# Editing a nanobody against a DUF4406 protein

Target, an Alicyclobacillus DUF4406 domain-containing protein: MKVYISGPMSGLPEYNFPAFFRAADAIRQQGDEPINPAEGAPEGWTWEQYMRRALRMLLDADAVVMLPGWQQSQGARLEYVIAQQLGMPTTFLEDGR

Starting nanobody: QVQLVESGGGLVQAGGSLTLSCVASGRTFSISSMGWFRQAPGKEREFVAAINWNRGTTNYADSVKGRFTISRDDAKNTVYLQMNSLKPEETAVYYCAAIVFRREGGVTYMVIYWGQGTQVTVSS

Here is the predicted structure of the unmutated complex.
């Protein structure tokens, strides 16, 4: 199953990329294929260009994993709304420790 | 809550073998999968191998296929990683991870628990 990772990036240390890669690890452990927008992200794009790239990746997925803090991200909130309207299975990532 | 304790790390010559163990305790009935990751100095943590707890299906990183085998002992809540034909570049801290799904109010959470890690050093 292809699983898109949604979460906040802008305004966080390292663009929150470590959290995205940790989610990718969890998806791989479950035997699924992560679709990770932090991986291979171009430099110097506008928010709209990044968002268009992210939405294409979202639509290529079967399911979505939401990172902590997604509620404070305009992009992640948009992705969540789209996922809900499309009936995409959605889970929320937590660190047990 | 789940606690994980790794063991079996150490120093080994290139071409040698080691077996890692990870014992889970706490609410182990809820474990969906267990797996191994590794992090070499200055590198990102990478996936090594995992086993689905209910189905017993395994998956491996391409770099270890044919040399590493993951297995489990249900009675002991233990996962093993048999590492054969070890290479110097596989020197790393190896971490055990457990994934638990928790449902609360119709919402599904994926919860990840990590062990403290065990050092594997492969000398040339």

The site spans a target helix carrying D25, A26, Q29 and Q30, and a target strand, T90 to L93, with the tail that follows. The nanobody's CDR3 pairs with that strand through backbone hydrogen bonds, while all three CDRs and part of the framework meet the helix.

All structures and binding effects here are a model's informed guesses, not measurements. Numbering is sequential along each chain, and residues are the binder's unless marked as the target's. Each round edits the reference, the best design so far.

## CDR3 and CDR1

Problem. What does Y113R, at the end of CDR3, do?

Solution. Predicted affinity is much lower. Y113 rests against target G96, whereas arginine hydrogen-bonds to the backbone of target R97. N52 and R55 gain bonds to target Q30, but I112 loses its backbone bond to target E94. These trades do not clearly explain so large a drop.

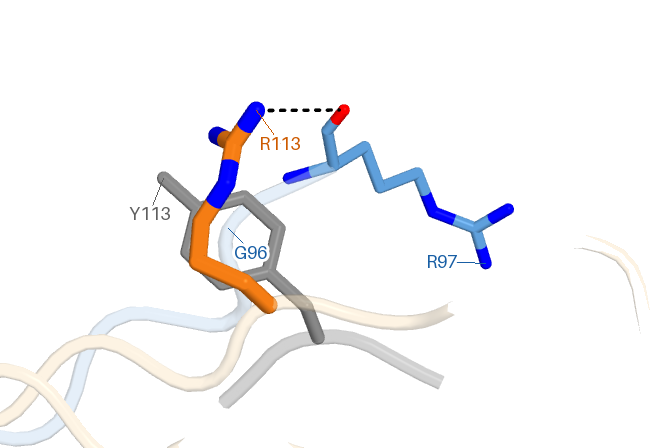
Y113R beside target G96 and R97, with the old side chain gray, the new one orange and target residues blue. These views use one predicted model apiece and draw its polar contacts as dashes; only those that persist from model to model count as bonds in the text.

Problem. How does G35N in CDR1 fare?

Solution. It is predicted to be strongly deleterious. Either residue only grazes target Q29, but nearby S33 loses its hydrogen bonds to target Q29 and Q30. A side chain here probably crowds that network.

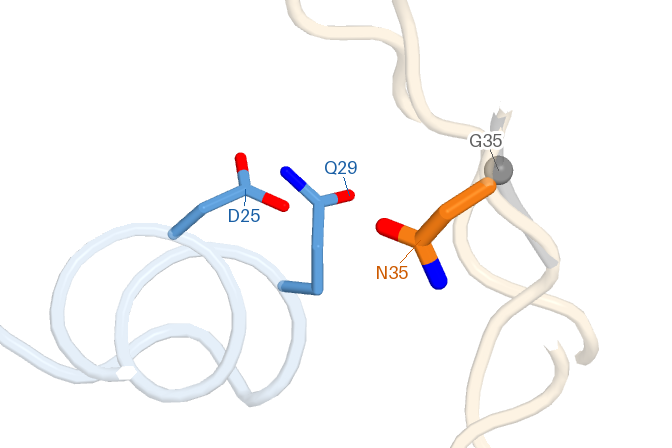
G35N near target D25 and Q29, with the old binder laid onto the new pose.

Problem. What follows from S32N/V111K, in CDR1 and CDR3?

Solution. Predicted binding is improved, and this becomes the reference. N32 keeps serine's hydrogen bond to target Q30, while position 111 shifts from target E94 to target D95 and G96, where lysine plausibly suits the acidic tail. N52 and R55 bond to the backbone of target Q30, and R55 forms a salt bridge with target D32. I112 loses its backbone bonds to the tail, and Y113 its contact. Neither edit can be credited alone.

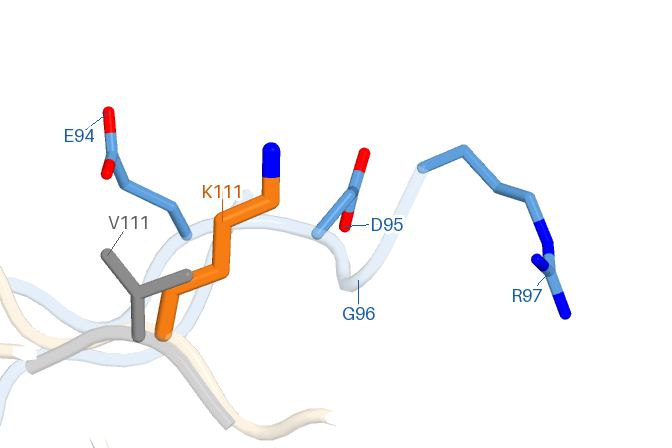
V111K with target E94, D95, G96 and R97.

Problem. What is the effect of R102P in CDR3?

Solution. The modelled interaction gets much weaker. Proline cannot keep arginine's salt bridge with target E94, and may also constrain the loop. K111 takes up a bridge to that glutamate, apparently without compensating.

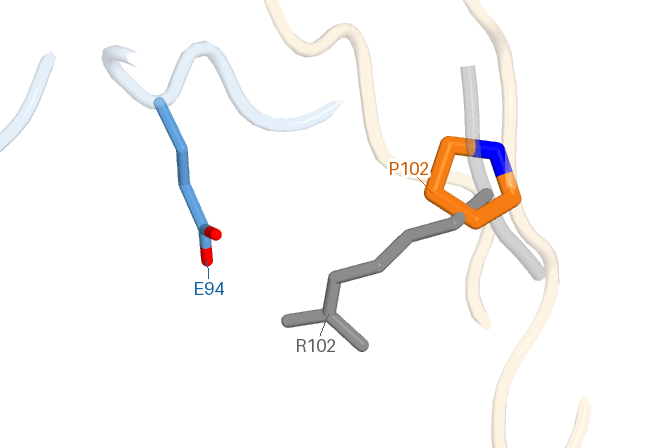
R102P and target E94.

## Around target Q29 and Q30

Problem. What happens with A50M/I99S, in CDR2 and CDR3?

Solution. Predicted binding is sharply reduced, with no reliable placement of the binder. In the reference, A50 lies against target Q29, and I99 covers target A26, Q29 and Q30. Methionine may be too large for the first spot, or serine too small and polar for the second.

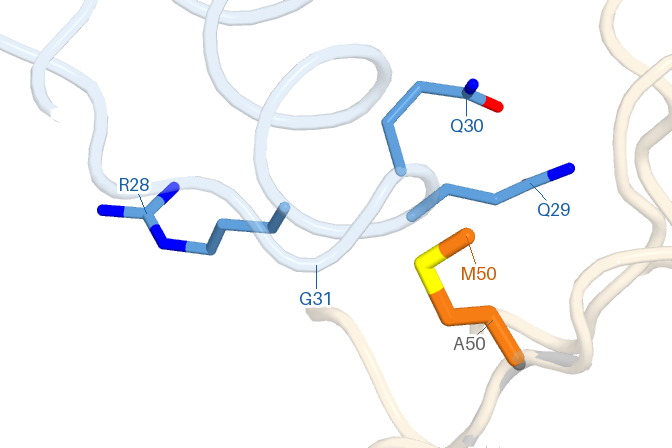
A50M laid onto the reference pose, near target R28 to G31.

Problem. How does R55M/F101Y, in CDR2 and CDR3, compare?

Solution. Predicted affinity is lower. Y101 keeps phenylalanine's contacts with target Q30 and T91 and adds a hydrogen bond to the former. Uncharged M55 gives up the bridge to target D32, and both it and N52 lose their bonds to target Q30. Either edit could be responsible.

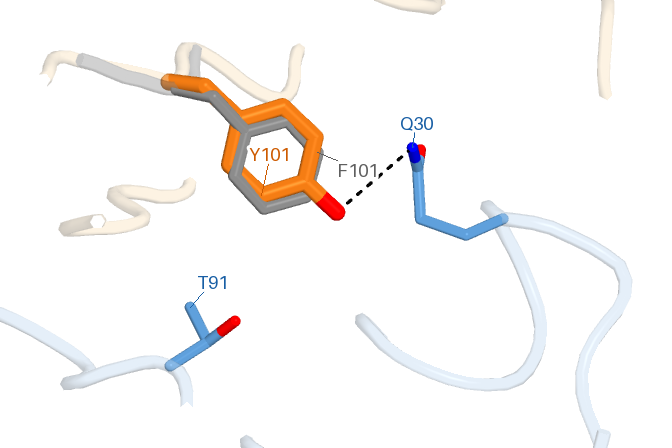
F101Y with target Q30 and T91.

Problem. What does S33T/I112V, in CDR1 and CDR3, do?

Solution. The pair is predicted to be very damaging, and the pose becomes uncertain. Threonine's extra methyl may disturb the hydrogen bonds from S33 to target Q29 and Q30. Valine, shorter than isoleucine, may reach target A26 and L93 less well.

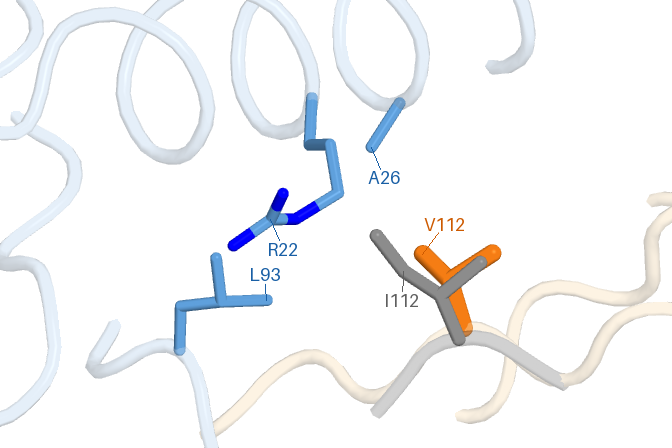
I112V laid onto the reference pose, near target R22, A26 and L93.

Problem. What comes of N59Y in CDR2?

Solution. Predicted affinity is far lower, and no dependable complex emerges. N59 only skims target R28 to G31, so it has little contact to lose. An aromatic ring may simply not fit there.

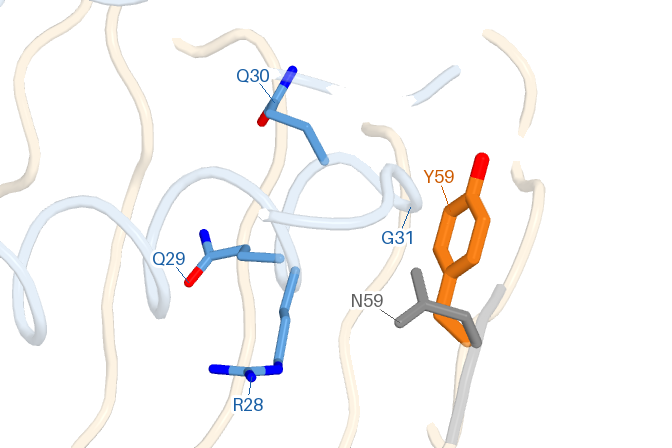
N59Y laid onto the reference pose, near target R28 to G31.

Problem. How does S33R/A50G, in CDR1 and CDR2, fare?

Solution. The modelled interaction gets far weaker, leaving the pose unresolved. Both original residues meet target Q29. Arginine is probably too long to reproduce serine's close hydrogen bonds, and glycine removes the methyl that touches the glutamine.

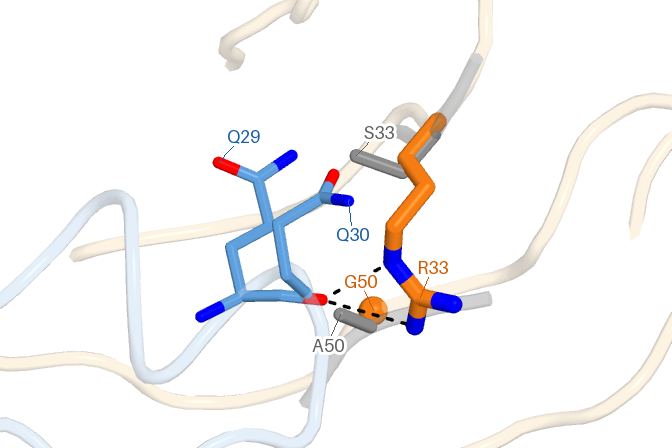
S33R/A50G with target Q29 and Q30.

Problem. What is the effect of I99V/M110L in CDR3?

Solution. Predicted binding is greatly reduced, without a trustworthy pose. Valine shortens the side chain covering the helix. M110 contacts target A26, V65 and L93 while its backbone pairs with target F92 and E94, and branched leucine may fit poorly there. Keeping both positions hydrophobic appears insufficient.

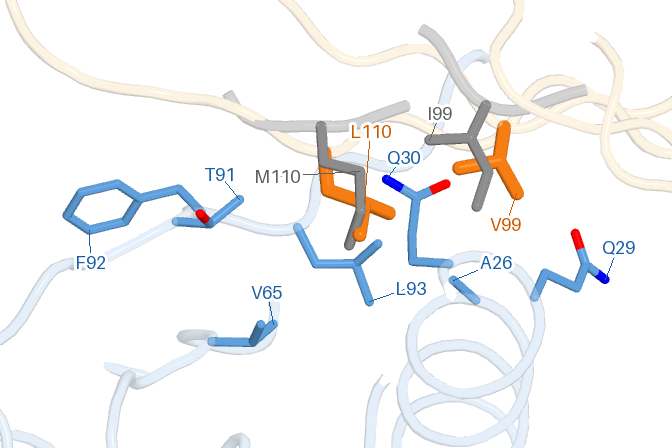
I99V/M110L with target A26, Q29, Q30, V65 and T91 to L93.

## CDR2 and the helix-facing side of CDR3

Problem. What does N52Q in CDR2 do?

Solution. It is predicted to be neutral, so the reference stays. The longer amide moves its hydrogen bond from the backbone of target Q30 to that of target Q29, and N59 gains one to target R28. R55 loses its hydrogen bond and salt bridge, suggesting these are replaceable.

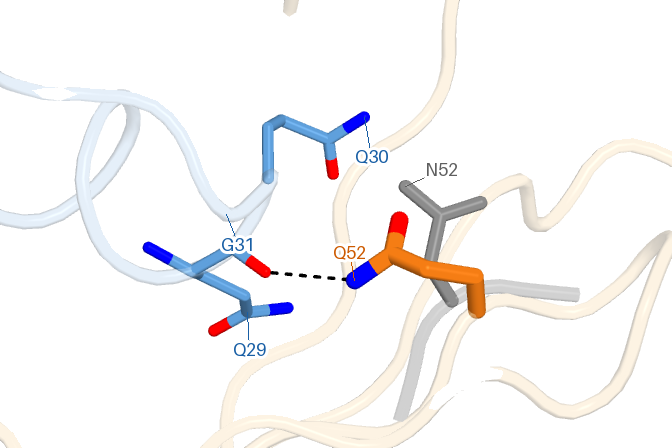
N52Q with target Q29, Q30 and G31.

Problem. What follows from A98V/I99G in CDR3?

Solution. The pair is predicted to be strongly deleterious, and the model cannot settle on a pose. Valine adds bulk where A98 just brushes target Q29, and glycine removes the side chain lying over the helix. Every replacement of I99 so far is smaller and fares badly, though each has a partner edit.

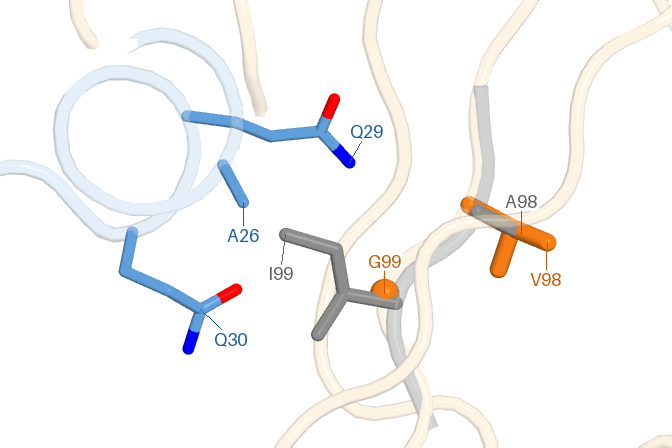
A98V/I99G laid onto the reference pose, near target A26, Q29 and Q30.

Problem. How does M34I/N52L, in CDR1 and CDR2, compare?

Solution. Predicted binding is essentially unchanged, and the reference is kept. Position 34 stays marginal to target Q29. Leucine cannot make asparagine's hydrogen bond to target Q30, and R55 again loses its contacts, so this polar cluster seems dispensable.

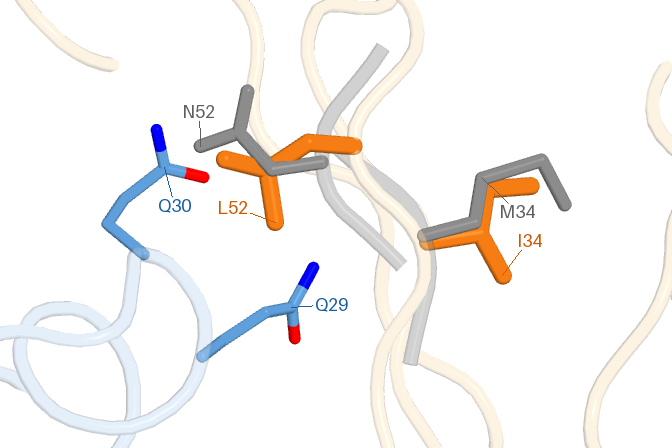
M34I/N52L with target Q29 and Q30.

Problem. What happens with G35L/M110T, in CDR1 and CDR3?

Solution. Predicted affinity is much lower, with the binder's position in doubt. Leucine, like asparagine earlier, probably crowds the space beside target Q29. Threonine also lacks methionine's nonpolar reach toward target A26, V65 and L93.

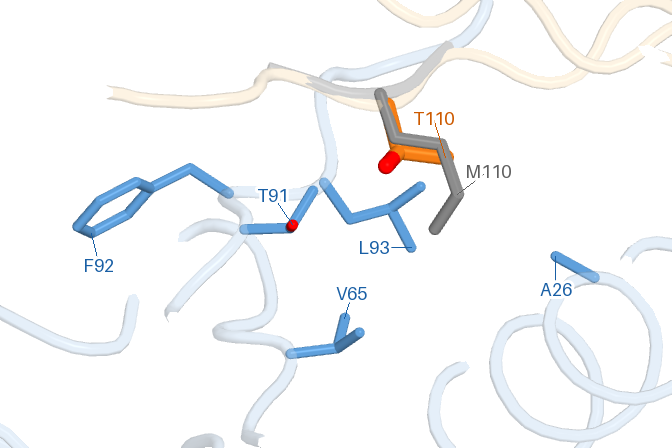
M110T laid onto the reference pose, near target A26, V65 and T91 to L93.

## The target strand and the rim of the site

Problem. What is the effect of R55N/Y109T, in CDR2 and CDR3?

Solution. The modelled interaction gets weaker. Threonine still touches target E94 but loses tyrosine's contact with target F92. R55's contacts and N52's hydrogen bond also disappear. Since similar CDR2 losses are tolerated with M34I/N52L, the missing ring is a plausible but unproven cause.

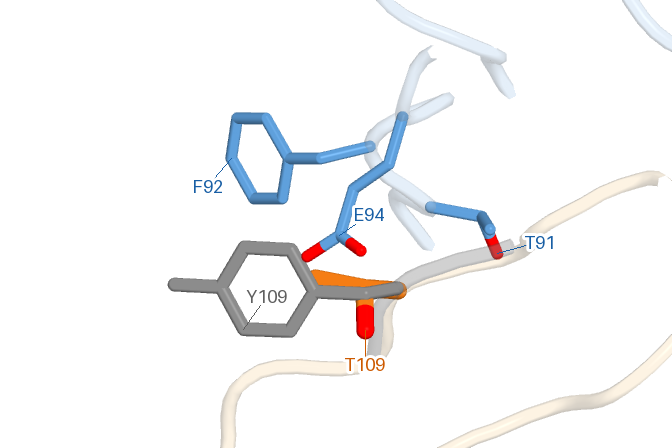
Y109T with target T91, F92 and E94.

Problem. What comes of F101L/I112R in CDR3?

Solution. The pair is predicted to be advantageous and becomes the reference. L101 keeps only slight contact with target Q30 and leaves target T91, which M110 now meets in place of target A26 and V65. R112 gives up target L93 but keeps target A26 and hydrogen-bonds to the backbones of target R22 and R97. Framework W114 also bonds to target R97. Arginine may tie helix and tail together, although its effect is not isolated.

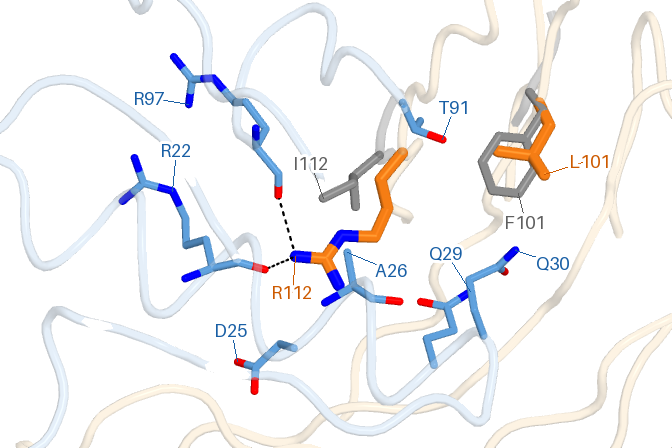
F101L/I112R with target R22, D25, A26, Q29, Q30, T91 and R97.

Problem. How does T108Y/M110V in CDR3 fare?

Solution. Predicted binding is severely reduced, and no convincing pose is found. Both original residues pair with the backbone of target F92 and lie against target T91. Tyrosine's bulk or valine's short, branched shape could upset that pairing.

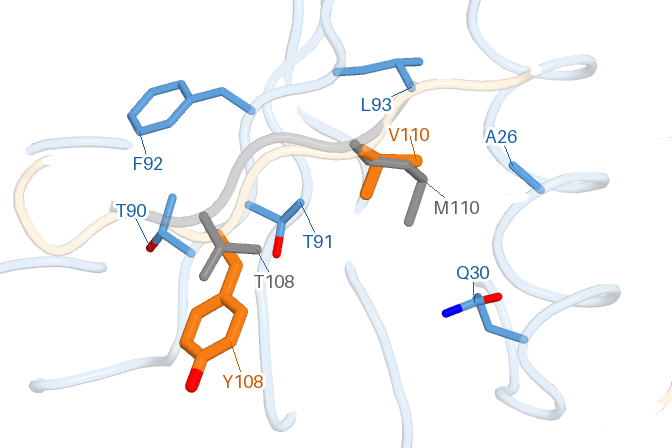
T108Y/M110V laid onto the reference pose, near target A26, Q30 and T90 to L93.

Problem. What does W53L in CDR2 do?

Solution. Predicted affinity is higher, and the edit is kept. Neither residue makes lasting contact with the target, while N32 loses its bond to target Q30 and framework F47 its contact with target Q29. The contacts do not explain the gain.

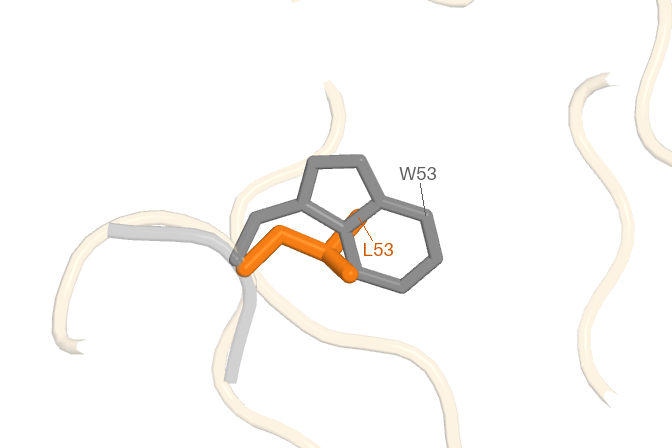
W53L, with no target residue close enough to draw.

## What this target wants

The best design carries S32N/W53L/F101L/V111K/I112R. It has a confidently modelled interface and is predicted to bind far better than the start.

Final nanobody: QVQLVESGGGLVQAGGSLTLSCVASGRTFSINSMGWFRQAPGKEREFVAAINLNRGTTNYADSVKGRFTISRDDAKNTVYLQMNSLKPEETAVYYCAAIVLRREGGVTYMKRYWGQGTQVTVSS

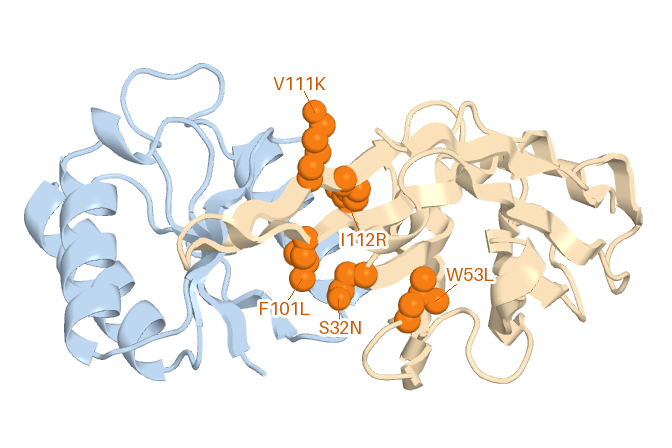
The final complex, with the target pale blue, the binder pale orange and side chains that differ from the start as orange spheres.

At the helix, the predictions favor a close fit around target Q29 and Q30: small, polar S33 for hydrogen bonds, no side chain at G35, a methyl at A50, and nonpolar cover from I99 and framework F37. Along the target strand, they favor backbone pairing through T108 and M110, with a long, flexible side chain at 110 and the Y109 ring against target F92.

Near the tail, they favor basic residues: R102 for target E94, K111 for target D95, and R112 reaching backbone groups. Positive charge does not help everywhere, as Y113R shows. Position 52 is permissive, and leucine is preferred to tryptophan at 53.

The predictions argue against bulk at 35 or 59 and proline at 102. They also disfavor shrinking I99 or replacing S33, A50 or M110, although that evidence comes only from paired edits.